Designing a minibinder against a bacterial mRNA interferase

Our target is a bacterial mRNA interferase, a type of enzyme that cuts messenger RNA. All the structures and outcomes we discuss are computed, and none rests on a binding measurement.

Target sequence: MVFQNKYIPRRGEIWLGDFCPSIGSEIKEQHPALIVSVDELNESPWGLIVVCPITTFRKDKLFRLHVLVVPPEGGIKQNSIIRCDQIKSVSVQRFSKRWGSVDDNTMRKVDYILRRILNL

Starting binder, 93 residues: SLEEEFAELLIEARKVPQENWSAETGQKFFDVLARAVEEGVNVADIIREVARKKGISIADVKENAAVALAKADLSDEEFETRLIIIEQIQRAN

Here is the predicted structure of the unmutated complex.
């Protein structure tokens, strides 16, 4: 439940989220994520949205199920990868700051990979 | 040769920062690397040879190729080939 957020995360947007688990050795794990769920779900009172995590691109860690995003697209600050193979449902309450939106071309690439992963 | 074409594209592209690369630049890189796949030439070999000849680290050439492909506005069919290209790029070391 996002009481103070005047914006609802929408499909195609990149938002900074807090994915710190309350258990174990993980203390702070903030990273951006791409919103991939349809806006009908994003607007629902259930407070769950579906995202693909975004992490820093590492020159030696290319994988075909990742989509590379280069600044300034989507508000990305450095070369980053959308990890389509790690799609997940998360609480909208994890997100605090909208960075921007990806281009239609980037979203088309993400959609293509997700269809392949999910056999759709 | 494909190595020479890729090297020329790489050197020309590197005259400007990666964030300013155009979709046209991306398409040119894709076209050369897709031809490599079609001809049975491993993209990893192209990357290693160009890196060696131009004195650029393999990691940097891999990054340059990946960024260019991200800029390309590929059709669904071209994107299937891009998946193969990325897998081959990944194996360059």
């Amino acid at each position: 439940m996002v009481f103070q957020n005047k914006y609802i995360p929408r499909r195609g947007e990149i938002w900074l989220g807090d994915f710190c688990p309350s258990i174990g050795s993980e203390i702070k794990e903030q990273h951006p994520a791409l919103i991939v769920s349809v806006d009908e779900l994003n607007e629902s009172p259930w407070g769950l949205i579906v995202v693909c995590p975004i992490t820093t691109f590492r020159k030696d860690k290319l994988f075909r199920l990742h989509v590379l995003v280069v600044p300034p697209e989507g508000g990305i600050k450095q070369n980053s990868i959308i990890r389509c193979d790690q799609i997940k449902s998360v609480s909208v309450q994890r997100f605090s700051k909208r960075w921007g939106s990806v281009d239609d071309n980037t979203m088309r690439k993400v959609d293509y990979i997700l269809r392949r992963i999910l056999n759709l | 040769s494909l190595e020479e074409e890729f090297a020329e594209l790489l050197i020309e592209a590197r005259k400007v920062p990666q964030e300013n690369w155009s979709a046209e630049t991306g398409q040119k890189f894709f076209d050369v690397l897709a031809r490599a796949v079609e001809e049975g030439v491993n993209v990893a070999d192209i990357i290693r040879e160009v890196a060696r000849k131009k004195g650029i680290s393999i990691a940097d050439v891999k990054e340059n190729a990946a960024v260019a492909l991200a800029k390309a506005d590929l059709s669904d069919e071209e994107f299937e080939t891009r998946l193969i290209i990325i897998e081959q790029i990944q194996r360059a070391n």

The site has a loop region, running from target Phe57 to Arg64, a neighbouring stretch around Leu68 and Val70, and a helix presenting Asn105, Arg108, Lys109, Tyr112, Ile113 and Arg116. It mixes hydrophobic side chains with positive charges. The binder meets it with its fourth and fifth helices and the loop between them. Each mutant is made from the current lead and compared with it, beginning with the starting design.

1. We begin with Val67Phe, in the binder's fourth helix, where the valine rests against target Leu68 and Val70. The mutant is predicted to bind far more weakly. The model cannot place it reliably on the target, so we have no new contacts to read. An aromatic ring may simply be too large for the space the valine fills.

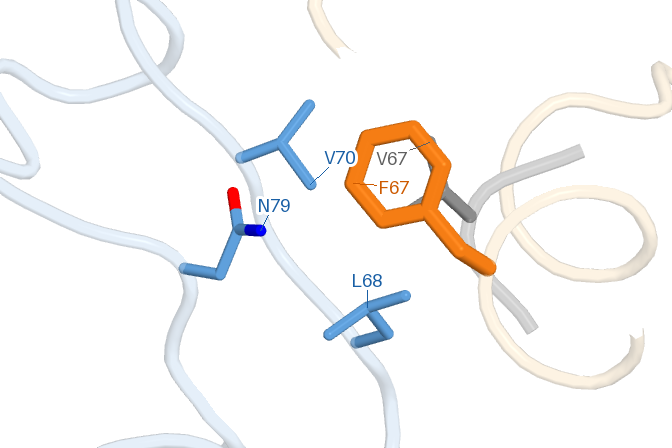
Val67Phe beside target Leu68, Val70 and Asn79, with the old side chain in gray, the new one in orange and target residues in blue. Dashes in these pictures mark polar contacts in a single prediction; the text follows the consensus of the predictions, so the two can differ.

2. Next is Ala70Val+Asp73Glu+Leu83Val. Binder Ala70 touches target Leu68 and hydrogen-bonds through the backbone to Lys109. Binder Asp73, in the connecting loop, contacts target Asn105 and pairs with Arg108, while binder Leu83 lies against target Arg64. This combination comes out far behind in the prediction, with no trustworthy binding geometry. Crowding at position 70 is plausible, but we cannot separate the three substitutions.

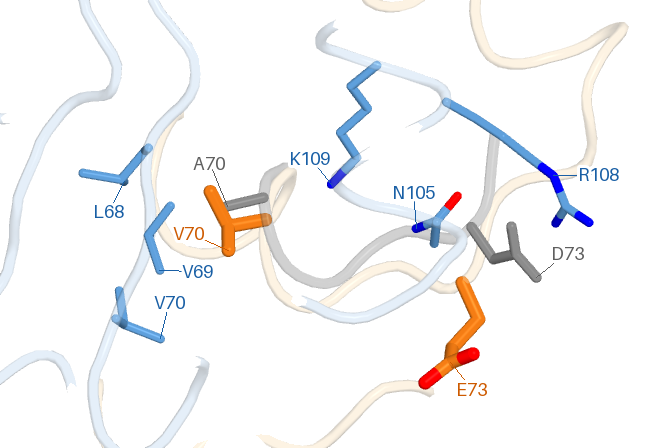
Ala70Val and Asp73Glu with target Leu68, Val70, Asn105, Arg108 and Lys109.

3. Now consider Glu3Ala+Leu9Ala+Leu83Glu. The first two positions lie in the binder's first helix and make no lasting contact with the target; Leu83, in the fifth, leans on target Arg64. The modelled interaction gets much stronger, and this becomes the current lead, with all three substitutions carried forward. Binder Glu83 keeps the contact with target Arg64 and forms salt bridges to both it and Arg116. Binder Lys62 and Ile86 gain contacts with target Asp60 and Phe63 respectively, while binder Glu80 loses its firm hold on target Tyr112 and Arg116. An acid between arginines is the likeliest explanation, although the alanines, still away from the target, could contribute indirectly.

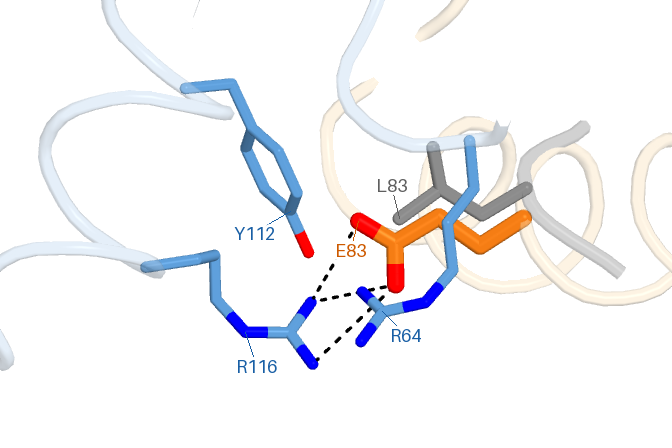
Leu83Glu with target Arg64, Tyr112 and Arg116.

4. Glu63Tyr takes us to the fourth helix, where the glutamate lies against target Phe57 and Lys59 and hydrogen-bonds to Asn79. The substitution is predicted to weaken binding greatly. Yet the tyrosine keeps those same contacts, so they do not explain the result. Losing a negative charge beside target Lys59 may be part of it.

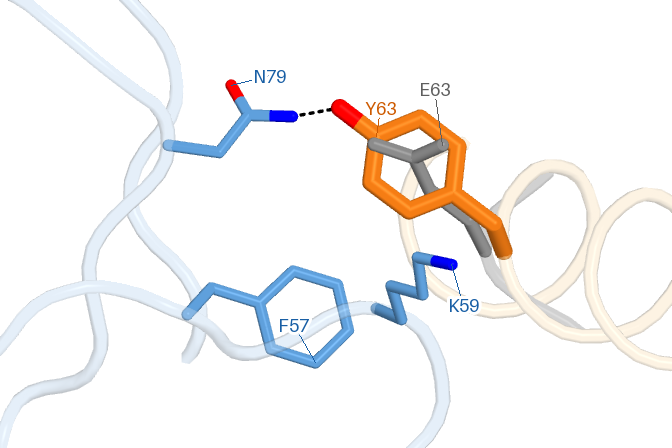
Glu63Tyr with target Phe57, Lys59 and Asn79.

5. Val67Ile adds a single carbon to the binder side chain that meets target Leu68 and Val70. This mutant is expected to be a weaker binder. The isoleucine reaches the same partners, but binder Glu63 loses its hydrogen bond to target Asn79. Together with the phenylalanine result, this suggests a snug spot where extra bulk disturbs the neighbours.

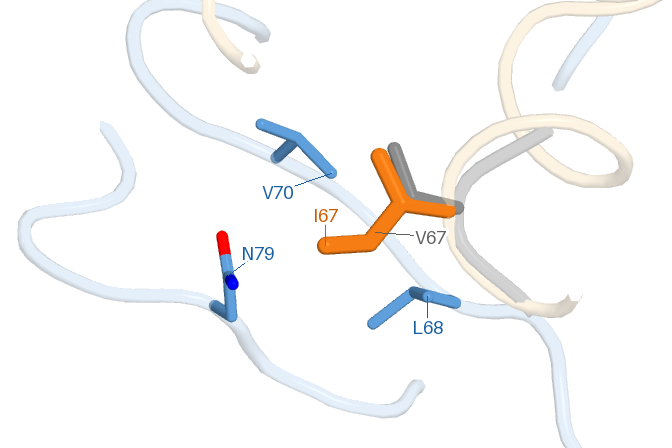
Val67Ile with target Leu68, Val70 and Asn79.

6. Gln90Glu sits near the end of the binder's fifth helix, where the glutamine only grazes target Leu62. Predicted binding is essentially unchanged, and we keep the current lead. The glutamate contacts target Lys61 and Leu62 and hydrogen-bonds to the Leu62 backbone. Binder Ile89 also reaches target Leu62, while binder Lys62 leaves target Asp60. The gains and the loss may cancel, or this edge of the interface may matter little.

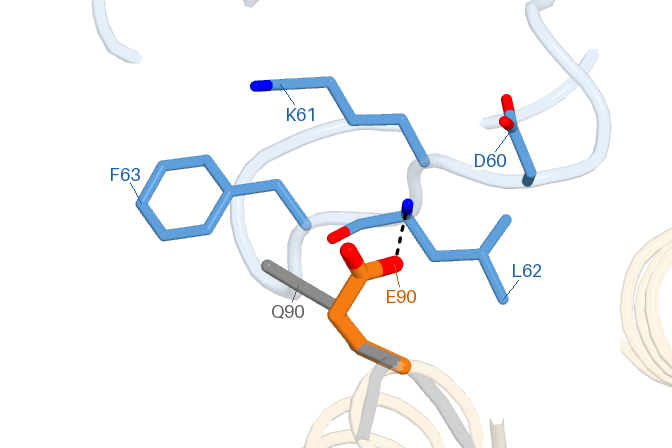
Gln90Glu with target Asp60, Lys61, Leu62 and Phe63.

7. With Glu63Phe we again replace the binder glutamate that touches target Phe57, Lys59 and Asn79. The modelled interaction gets weaker. The ring lies against target Phe57 and Asn79, but the Lys59 contact and the hydrogen bond are gone. Binder Val67 loses target Val70, and a backbone hydrogen bond from binder Leu69 to target Lys109 gives way to one from binder Lys71 to target Asn105. Both aromatic replacements remove the acid, which may be their shared problem, though that does not tell us why tyrosine fares worse.

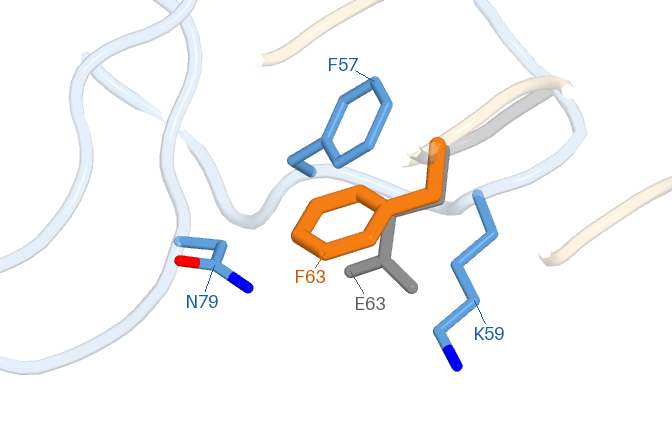
Glu63Phe with target Phe57, Lys59 and Asn79.

8. We turn to Lys62Trp+Lys71Asn+Glu83Leu. In the fourth helix, binder Lys62 contacts target Asp60, and binder Lys71 brushes target Val70, Asn105 and Lys109. Binder Glu83 holds the salt bridges to target Arg64 and Arg116. The mutant is expected to be a much weaker binder, and its placement is uncertain. Leucine cannot form those salt bridges, which fits a role for the acid at position 83, but either lysine replacement could also be responsible.

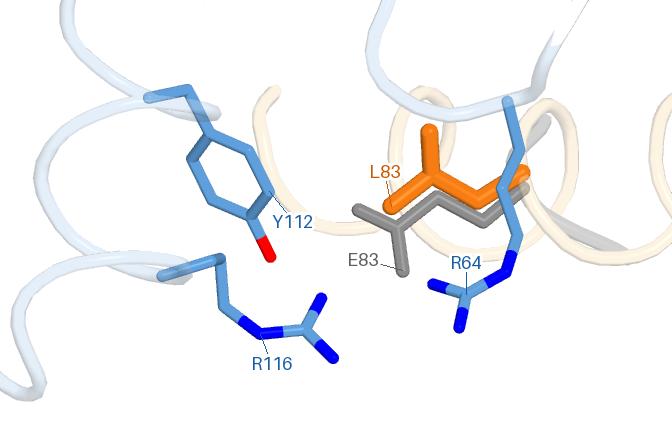
Glu83Leu with target Arg64, Tyr112 and Arg116.

9. In Glu19Trp+Asp60Glu+Ile86Thr, binder Glu19 is a loop residue skimming target Val70, Pro71 and Pro72. Binder Asp60, in the fourth helix, pairs with target Lys59, and binder Ile86, in the fifth, nestles against target Leu62, Phe63 and Arg64. The mutant comes out behind in the prediction. The tryptophan makes only glancing contact, and the longer acid at position 60 loses the salt bridge. The threonine keeps the isoleucine's partners, while binder Glu83 no longer lies snugly against target Arg64. The lost charge pair and a more polar residue at position 86 are both reasonable suspects.

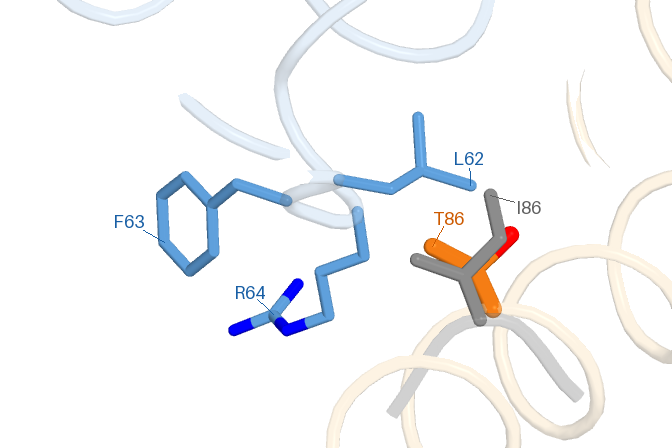
Ile86Thr with target Leu62, Phe63 and Arg64.

10. Gln18Asp+Lys62Arg+Lys71Leu alters a binder loop glutamine that hydrogen-bonds to target Asn79, the lysine beside target Asp60, and the lysine lightly touching target Val70, Asn105 and Lys109. Together they are predicted to weaken binding sharply. No dependable complex emerges. The shorter aspartate might fail to reach target Asn79, but its effect is not isolated.

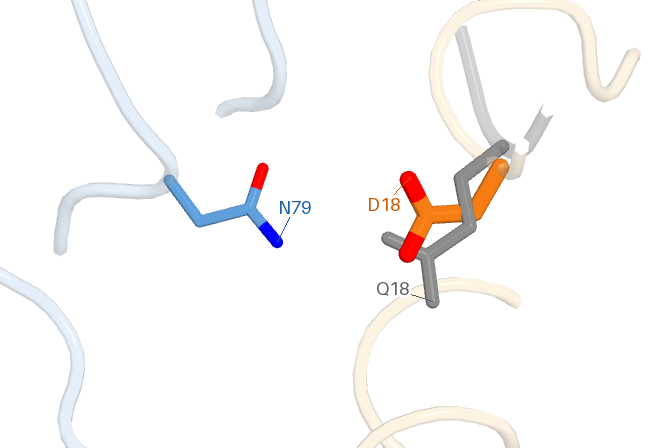
Gln18Asp with target Asn79, the mutant overlaid on the earlier design's pose.

11. Now take Leu69His+Ala70Lys+Ile86Leu. Binder Leu69 and Ala70 both make backbone hydrogen bonds to target Lys109, and the alanine also touches target Leu68. Binder Ile86 sits against target Leu62, Phe63 and Arg64. The modelled interaction gets much weaker, and the binder's position is left unresolved. A long, positive side chain at position 70 could crowd target Leu68 and repel Lys109, although the other substitutions may share the blame.

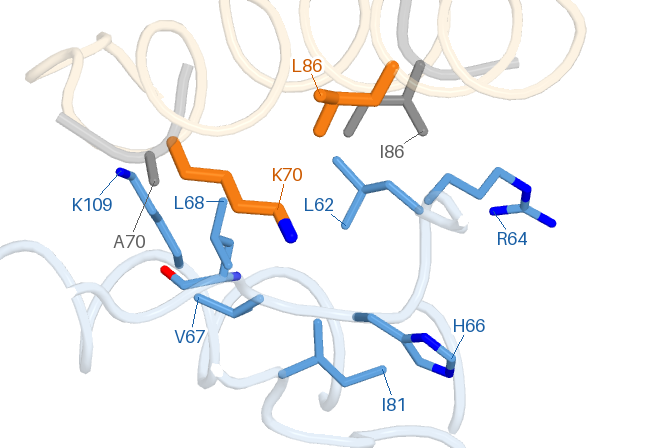
Ala70Lys and Ile86Leu with target Leu62, Arg64, Leu68 and Lys109, the mutant overlaid on the earlier design's pose.

12. Glu80Val changes a fifth-helix residue that, in the current lead, makes only light contact with target Tyr112 and Arg116. The mutant is predicted to bind much more weakly. The valine just brushes target Tyr112. Elsewhere, binder Ile89 gains target Leu62, binder Gln90 hydrogen-bonds to the backbone of target Asp60, and binder Lys62 loses that aspartate. These shifts hardly account for so large an effect. Perhaps the acid helps at a distance near target Arg116, or valine, a poor helix former, unsettles the helix.

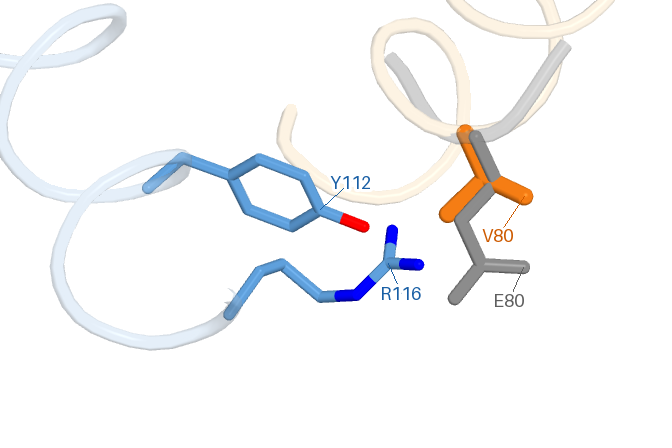
Glu80Val with target Tyr112 and Arg116.

13. Glu19Asp shortens the binder loop residue that skims target Val70, Pro71 and Pro72, while keeping its charge. It comes out behind in the prediction. The aspartate actually settles more firmly against target Pro71, so the contacts offer no clear explanation.

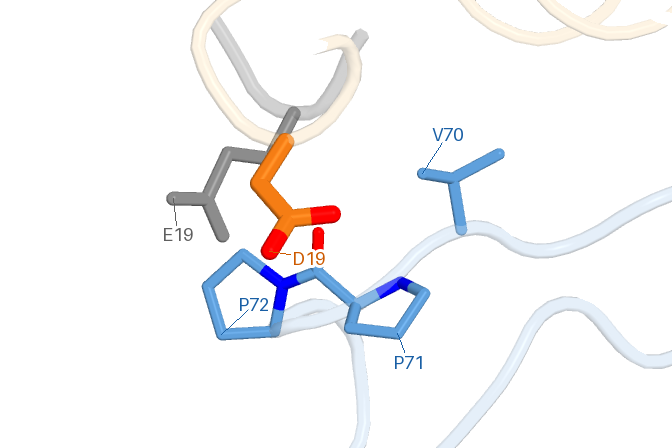
Glu19Asp with target Val70, Pro71 and Pro72.

14. In Glu19Asp+Ala66Ser+Ile86Tyr, the same loop substitution has company. Binder Ala66, in the fourth helix, lightly touches target Phe57, Leu62 and Leu68, and binder Ile86 lies against target Leu62, Phe63 and Arg64. We expect a far weaker binder, and the model finds no convincing arrangement. Since Glu19Asp alone costs less, the others probably add to the penalty, whether through a hydroxyl in hydrophobic surroundings or a bulky ring against the target loop.

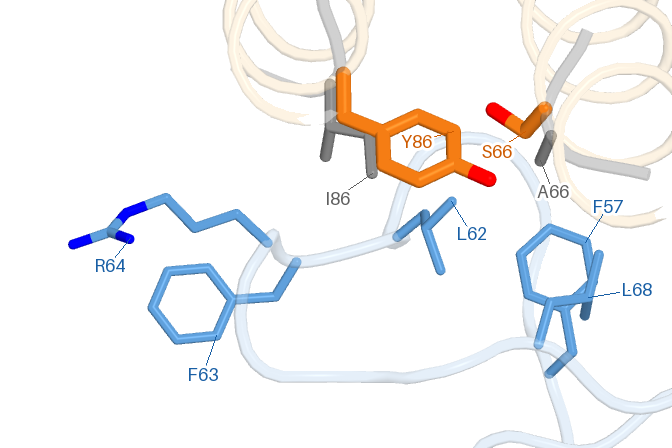
Ile86Tyr and Ala66Ser with target Phe57, Leu62, Phe63, Arg64 and Leu68.

15. Glu63Arg+Ala66Gln+Lys71Glu lies entirely in the binder's fourth helix. The glutamate contacts target Phe57, Lys59 and Asn79, the alanine grazes target Phe57, Leu62 and Leu68, and the lysine grazes target Val70, Asn105 and Lys109. Predicted binding is far weaker, with no reliable structure to inspect. Putting arginine beside target Lys59 would fit the pattern of losses when position 63 gives up its acid, but the other changes prevent a firm assignment.

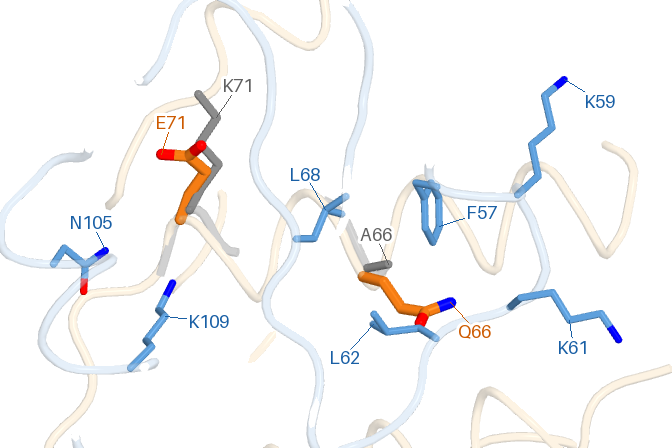
Lys71Glu and Ala66Gln with target Phe57, Leu62, Leu68, Asn105 and Lys109, the mutant overlaid on the earlier design's pose.

16. Arg82Trp replaces a fifth-helix arginine that hydrogen-bonds to the backbone of target Arg64 and His66. The mutant is predicted to bind more tightly and becomes the current lead. The tryptophan gives up those bonds and rests against target Lys109 and Ile113. Binder Leu74 gains backbone hydrogen bonds to target Asn105 and Arg108, plus contact with Lys109. In exchange, binder Lys62, Asp76 and Phe79 lose contact with target Asp60, Tyr112 and Ile113 respectively. The ring probably helps by covering hydrophobic surface, and removing a positive charge may also suit this basic site.

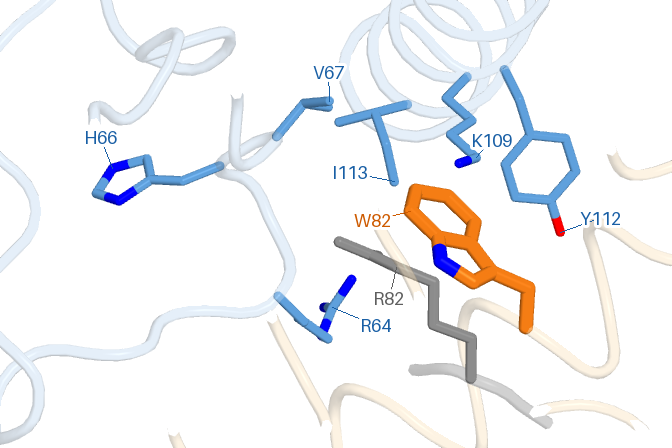
Arg82Trp with target Arg64, His66, Lys109, Tyr112 and Ile113.

That mutant is our best design overall. It carries Glu3Ala+Leu9Ala+Arg82Trp+Leu83Glu, has a confidently modelled interface, and comes out far ahead of the starting design in the prediction.

Final sequence: SLAEEFAEALIEARKVPQENWSAETGQKFFDVLARAVEEGVNVADIIREVARKKGISIADVKENAAVALAKADLSDEEFETWEIIIEQIQRAN

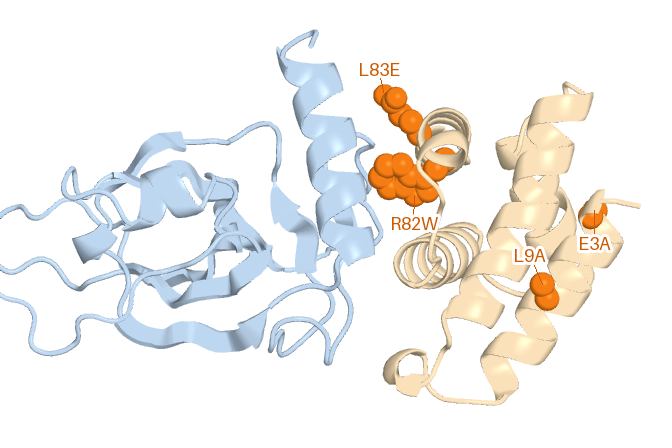
The whole final complex, with the target in pale blue, the binder in pale orange and side chains that differ from the start as orange spheres.

So what does this target want? Along the binder's fifth helix, the predictions favor tryptophan at position 82, against target Lys109 and Ile113, and glutamate at 80. They also favor the designs with glutamate at 83, between target Arg64 and Arg116, although that substitution is never tested alone. Binder Phe79 and Ile86 supply hydrophobic contact, while position 90 accepts glutamine or glutamate.

Along the fourth helix, the predictions favor glutamate at 63, near target Lys59, and valine at 67, against target Leu68 and Val70. Combined substitutions suggest, less firmly, keeping aspartate at 60 and alanines at 66 and 70. The end of this helix and the following loop anchor to target Asn105, Arg108 and Lys109, largely through backbone hydrogen bonds. The predictions argue against aromatic rings at binder position 63, extra bulk at 67, valine at 80 and a shorter acid at 19.